# Tuning a nanobody against a Tumebacillus halobacterial output domain-containing protein

The target was a halobacterial output domain-containing protein from Tumebacillus, and the sequence used may represent just one domain of it. The site spanned helices, loops and a short strand, mixing many acidic side chains with hydrophobic patches.

Target sequence: MTDTNNSHLDPLLEEEPIDDIDLLLLSWAQMAAIEMIVADEEAMEAKTDLVALLMTDYDVTDITLIERTYEHYEISFRQGGEVKTVRFDTSEVESIYDL

Starting nanobody: QVQLQESGGGLVQPGGSLRLSCAASGFTLSDYNMYWVRQAPEKGLEWVSTIIKSVGMSYYKDSVKGRFTVSRDNAKNTLYLQMNSLKPEDAAQYYCAKKGDLYRTGNSIHGGMSYRGQGTQVTVSS

Computed backbone of the complex, before any changes:
């Protein structure tokens, strides 16, 4: 078994609280995951609403799922002209249907 | 400390209605995806519905769509499940659930342990 993506963690590995952008991007990823499985009009509308909210309130654009693995979803986005990424545990993204 | 307390279960005839409540303490309910799950005798835990935190959208198991509605009252920090047109197969112990607190390390966001209450019994009898 190969190591997890822990080798990709920031050298400052302190546990920190999450912020509003983190929560909204997680919701976006959850809706994207639903759309991979089924055509779902509510998920598509929710993603559109989340994109608009992220742009309007947080200056976040260009939200893209750039990697999906067994262990994580990696999301790319632009804020203030800077491209950023964030990773979410696959279990958190896909947990809408799994407890 | 995180606590969830379900209530509102009872005995109802087929076609009847019940409203379940889930009082949350130790966390702000609107910050999390919240779940309703159920367990019938001799069966495993079954997902029923999810309410997505920031947008309030809800998803349901196919067999309950159109009959059940999940909602929340953020001022009371309480989750609800309105159950209409109840059927014998809906009889179960119902739980509300929360996934653990999310936290960040570097660019990665992680979840914690899941929590649920003691549940409330729904019985549907002819």
């Amino acid at each position: 078994m190969t190591d997890t993506n822990n080798s990709h963690l920031d050298p400052l590995l302190e546990e920190e609280p999450i912020d509003d952008i983190d929560l909204l991007l997680l919701s976006w990823a959850q809706m994207a995951a639903i759309e991979m499985i089924v055509a779902d009009e509510e998920a598509m509308e929710a993603k559109t609403d989340l994109v608009a909210l992220l742009m309007t309130d947080y200056d976040v654009t260009d939200i893209t799922l750039i990697e999906r693995t067994y262990e994580h979803y990696e999301i790319s986005f632009r804020q203030g002209g800077e491209v950023k990424t964030v990773r979410f545990d696959t279990s958190e993204v896909e947990s809408i249907y799994d407890l | 400390q995180v606590q969830l307390q379900e209530s509102g279960g009872g005995l109802v005839q087929p076609g009847g209605s019940l409203r379940l409540s889930c009082a949350a303490s130790g966390f702000t309910l609107s910050d999390y995806n919240m779940y309703w799950v159920r367990q019938a005798p001799e069966k495993g835990l079954e997902w029923v519905s999810t309410i997505i935190k920031s947008v309030g959208m809800s998803y349901y198991k196919d067999s309950v769509k159109g009959r059940f509605t999940v909602s929340r009252d953020n001022a009371k920090n309480t989750l609800y499940l309105q159950m209409n047109s109840l059927k014998p197969e809906d009889a179960a112990q119902y739980y509300c659930a929360k996934k653990g607190d999310l936290y960040r390390t570097g660019n990665s966001i992680h979840g914690g342990m899941s929590y649920r209450g003691q549940g409330t019994q729904v019985t549907v009898s002819s």

Residues are numbered sequentially along each chain, not by an antibody scheme. All structures and binding effects here were computed, and would need confirming at the bench. Each candidate was made from the best design so far and compared with it.

## CDR3 and the flank of CDR2

The first candidate combined Y59V and R104N. In CDR2, Tyr59 had rested against target Ile34 and Asp40. In CDR3, Arg104 had formed a salt bridge with target Asp22 and a backbone hydrogen bond with target Glu16. After these mutations, the binder was predicted to bind more loosely. No reliable pose emerged. Losing a positive charge on an acidic surface was a plausible cause, but the smaller side chain at position 59 could also have mattered.

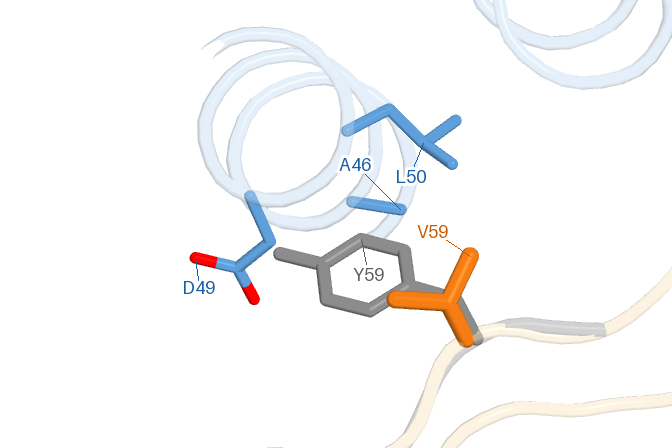
Y59V near target Ala46, Asp49 and Leu50, with the earlier binder overlaid on the new pose, the old side chain gray, the new one orange and target residues blue. These views use one predicted model apiece and draw its polar contacts as dashes; the text follows the consensus of the predictions, so the two can differ.

Next came L102F with I109F. Binder Leu102 had touched target Ile18 and Glu92, while binder Ile109 sat among target Ile18, Asp22, Val86 and Phe88, its backbone hydrogen-bonded to target Arg87 and Asp89. This variant was expected to bind more weakly than the starting design. Its placement was uncertain, though two aromatic rings might have crowded the area around target Ile18.

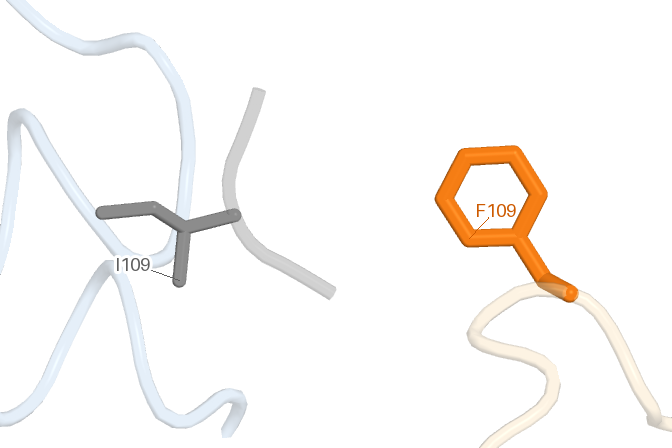
I109F, with the earlier binder overlaid on the new pose.

R104D, on its own, reversed the charge that had paired with target Asp22. With it introduced, the predicted affinity fell. The new contacts could not be read with confidence, but the swap presumably traded a salt bridge for repulsion between carboxylates.

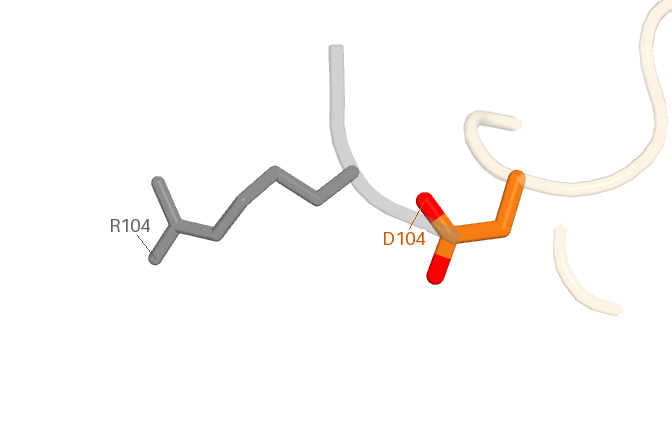
R104D, with the previous binder superimposed on the new pose.

## The helical face and the strand edge

N33H changed a CDR1 residue that had only grazed target Gln30. Afterwards, the binder was predicted to bind about as before, and the mutation was not kept. The histidine lay against target Leu23 and hydrogen-bonded to its backbone and to target Ser27. Contacts were both gained and lost elsewhere, mostly in CDR2, so the changes may have cancelled out.

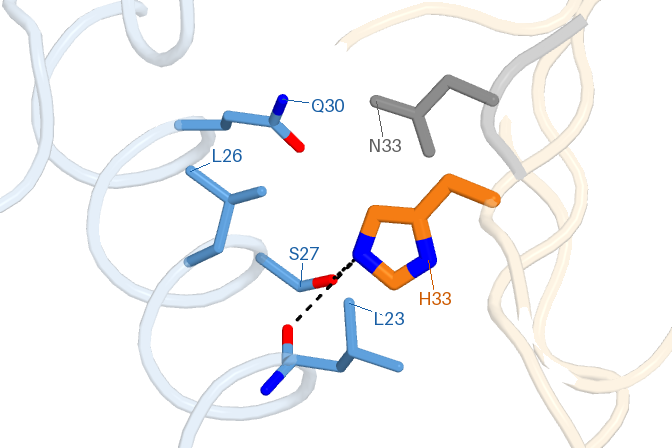
N33H beside target Leu23, Leu26, Ser27 and Gln30.

S58R and G111H enlarged two small residues. Binder Ser58 had brushed target Glu42, and binder Gly111 had made marginal contact with target Asp89 and Glu92. Weaker binding was predicted for this variant, and it had no dependable pose. Arginine near an acid looks attractive, but either larger side chain might have lacked room, or CDR3 might have needed glycine's flexibility.

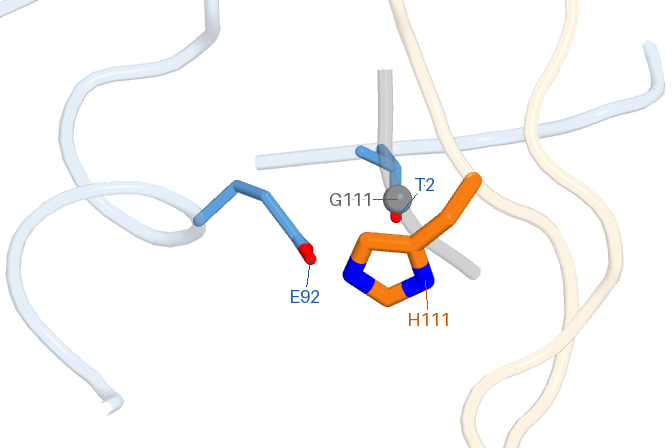
G111H with target Thr2 and Glu92.

I109T altered only the isoleucine nestled against target Ile18, Val86 and Phe88. With threonine there, the computed affinity dropped, and the binding geometry was uncertain. Threonine keeps isoleucine's branching but is shorter and carries a hydroxyl, so it probably suited this hydrophobic patch less well.

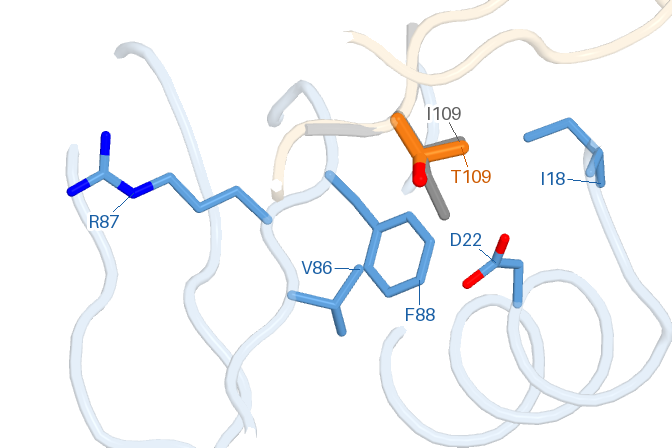
I109T among target Ile18, Asp22, Val86, Arg87 and Phe88.

## The acidic loop and neighbouring helices

Y103K was paired with G111M. Binder Tyr103 had lain against target Glu15, while the glycine sat at the fringe of target Asp89 and Glu92. After both mutations, the binder was expected to hold more loosely. No clear pose was available to separate their effects, but adding positive charge near an acidic loop was evidently not enough.

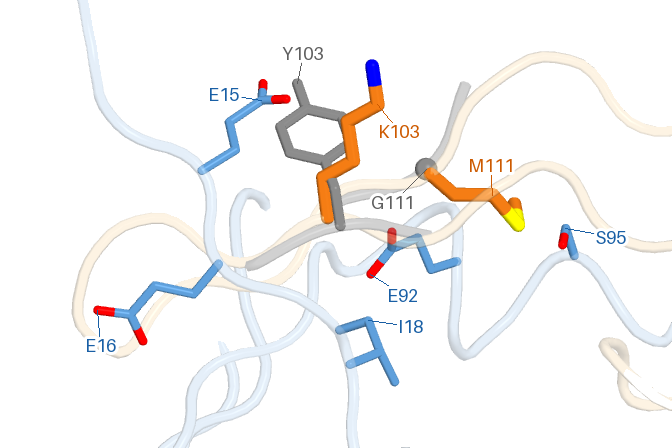
Y103K and G111M with target Glu15, Glu16, Ile18, Glu92 and Ser95.

Another candidate carried Y35N and I52H. Binder Tyr35 had hydrogen-bonded to target Ser95 and touched target Ile96, and binder Ile52 had contacted target Met31. Its predicted binding was on par with the best design so far, so neither mutation was kept. In a shifted pose, binder Asn35 had no steady partner, while binder His52 met target Leu23 and Leu24 and hydrogen-bonded to target Ser27. One gain may have offset the other loss.

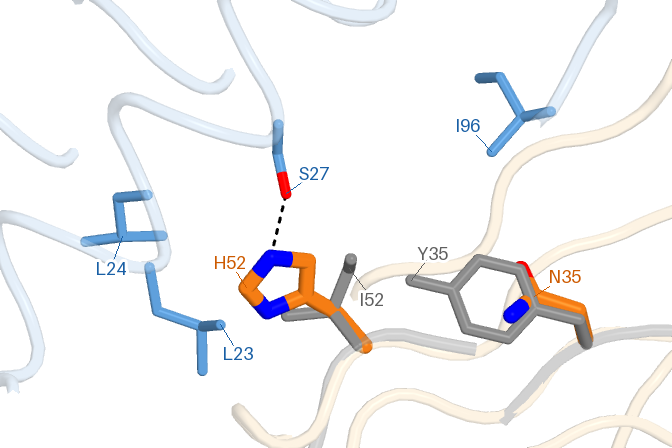
I52H and Y35N near target Leu23, Leu24, Ser27 and Ile96, with the earlier binder overlaid on the new pose.

Y103G removed the ring that had leaned on target Glu15. With glycine in its place, the modelled affinity declined, and the binder could not be placed reliably. Lost packing and a floppier CDR3 were both reasonable explanations.

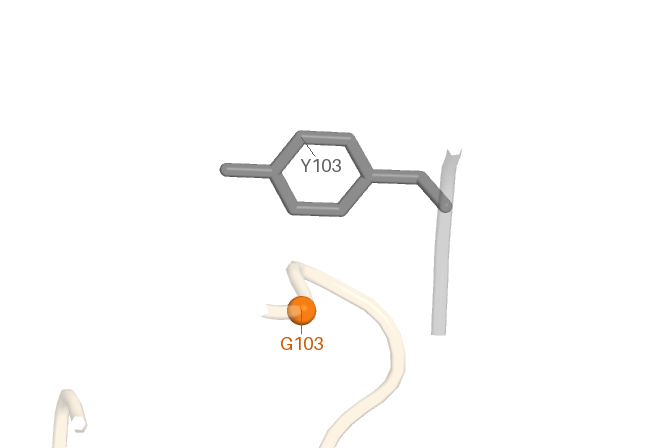
Y103G, with the previous binder superimposed on the new pose.

N33S shortened the CDR1 residue that skimmed target Gln30. The binder was then predicted to bind much as before, leaving the starting design in place. Serine made no persistent contact, suggesting that the asparagine had contributed little in this pose.

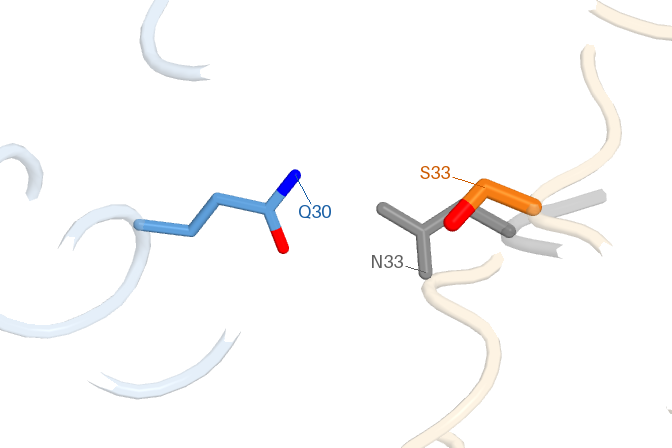
N33S beside target Gln30.

M57F and T105K came together. In CDR2, Met57 had touched target Glu42 and Ala46, and in CDR3, Thr105 had touched target Glu15. This variant was expected to bind more strongly, and it became the best design so far. The phenylalanine lay against target Asp49, the lysine reached target Leu13 as well as Glu15, and binder His110 gained packing against target Asp89. A rigid ring on the helix or a long, positive side chain along the acidic loop could each have helped, and neither was tested alone.

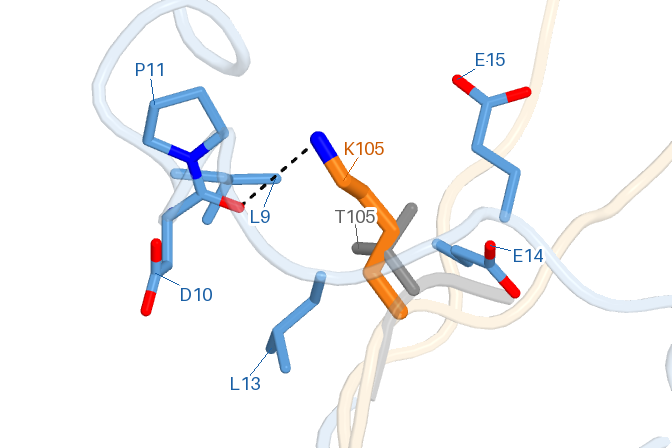
T105K alongside target Pro11, Leu13, Glu14 and Glu15.

## Around the helix bearing target Leu23

On that background, L102K replaced the leucine touching target Ile18 and Glu92. With this mutation, the predicted affinity fell. The lysine contacted target Ile18 and Leu26 and even formed a salt bridge with target Glu92, so the contacts alone did not explain the result. Stripping water from a charge beside hydrophobic residues may have cost more than the ion pair returned.

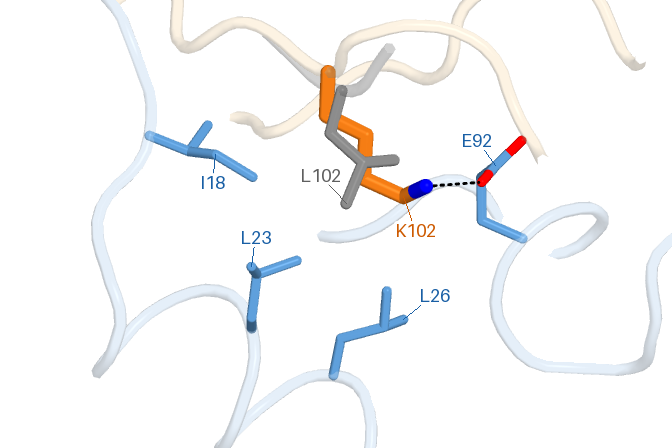
L102K among target Ile18, Leu23, Leu26 and Glu92.

K53G removed a CDR2 side chain that, in the best design so far, formed a salt bridge with target Asp20 and rested on target Leu23. After this mutation, the binder was predicted to bind far more tightly, and it was carried forward. The glycine made no steady contact, but the pose shifted. Binder Asn33 gained a hydrogen bond to target Ser27, binder Tyr35 met target Gln30, and framework Leu45 met target Tyr97. The lysine's bulk may have obstructed a better overall fit, or glycine may have let the loop adopt a more suitable shape.

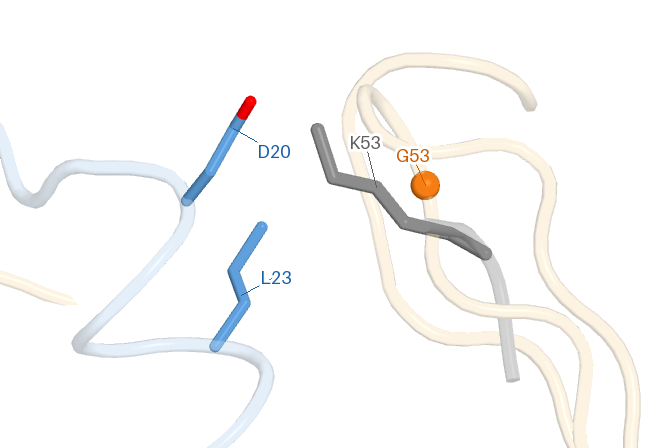
K53G beside target Asp20 and Leu23.

## CDR3 along the target strand

I109D put a carboxylate where isoleucine had contacted target Ile18, Asp22, Val86 and Phe88. This variant was expected to bind far more weakly than the best design so far. The pose moved, and position 109 lost both its packing and its backbone bonds to the strand. Framework Asp62 also lost hydrogen bonds to target Glu42 and Met44. As with threonine, polarity probably suited the patch poorly, and repulsion from target Asp22 could have added to the cost.

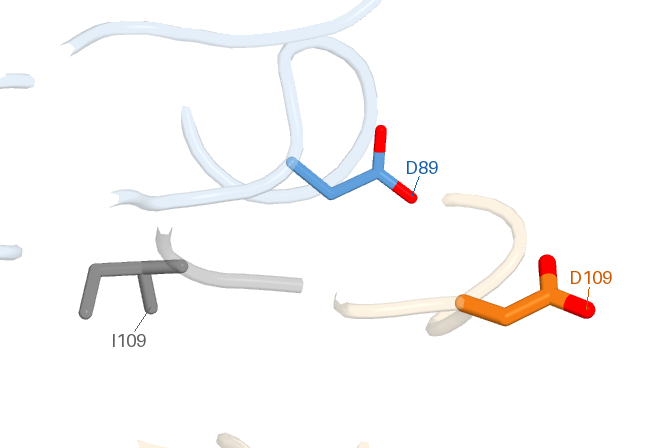
I109D near target Asp89, with the earlier binder overlaid on the new pose.

R104W and H110P replaced the arginine paired with target Asp22 and the histidine hydrogen-bonded to target Asp89. With both introduced, the computed affinity fell sharply, and no trustworthy pose remained. Tryptophan could not supply the salt bridge, and proline might have distorted the backbone beside binder Ile109, but their shares of the loss were unknown.

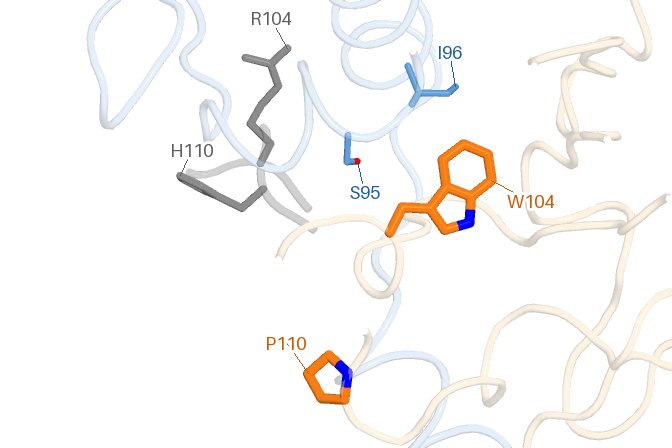
R104W and H110P with target Ser95 and Ile96, the previous binder superimposed on the new pose.

L102N was combined with N107M. Binder Leu102 had contacted target Ile18, Leu26 and Glu92, while binder Asn107 hydrogen-bonded to target Thr85 and, through its backbone, to target Arg87. After these mutations, much looser binding was predicted. The pose was unresolved, but the pair plausibly sacrificed hydrophobic packing at one position and a side-chain hydrogen bond at the other.

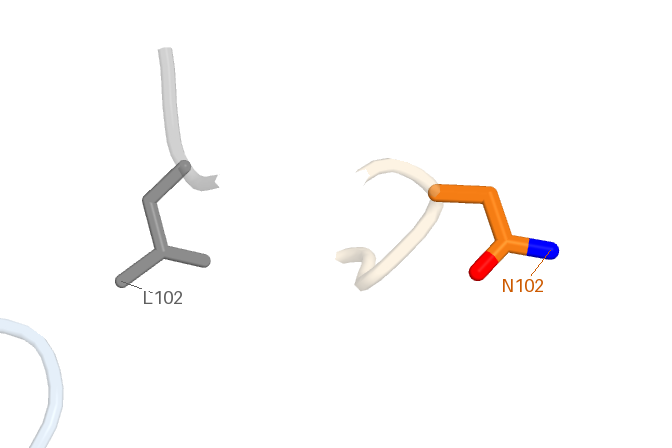
L102N, with the earlier binder overlaid on the new pose.

## The interface as a whole

The best design overall carried K53G, M57F and T105K, and was predicted to bind far better than the starting nanobody.

Final sequence: QVQLQESGGGLVQPGGSLRLSCAASGFTLSDYNMYWVRQAPEKGLEWVSTIIGSVGFSYYKDSVKGRFTVSRDNAKNTLYLQMNSLKPEDAAQYYCAKKGDLYRKGNSIHGGMSYRGQGTQVTVSS

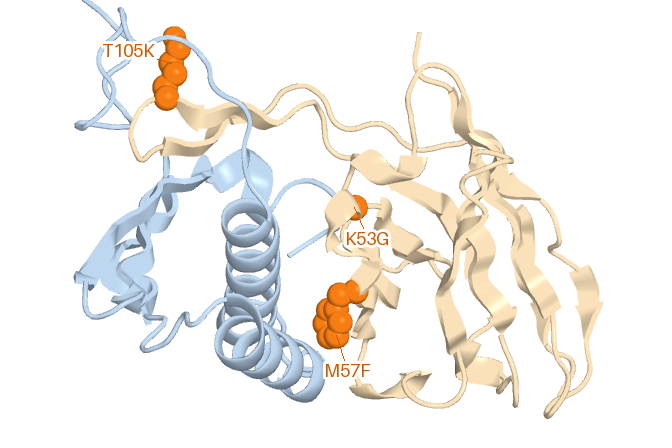
The final complex, with the target pale blue, the binder pale orange and side chains that differ from the start as orange spheres.

In this model, CDR2 covered the target's helices. Binder Ile52 met target Leu23 and Leu24, and binder Phe57 met target Asp49, Leu50 and Leu53. The framework joined in, with Trp47 against target Met31 and Ile34, and binder Lys61 and Lys65 forming salt bridges, although no framework position was mutated.

The predictions favored a CDR3 that paired its backbone with the target strand and kept aliphatic side chains at 102 and 109, tyrosine at 103 and arginine at 104 facing target Asp22. Support for keeping binder Tyr59, Asn107, His110 and Gly111, and for phenylalanine at 57 with lysine at 105, came only from paired mutations. Glycine was strongly preferred over lysine at 53, while position 33 was tolerant in the starting design.

They argued against polar or charged residues at 102 and 109, an acid at 104, and stripping the side chain from 103. Even on this acidic target, they favored the fit of the whole interface over a salt bridge at every opportunity.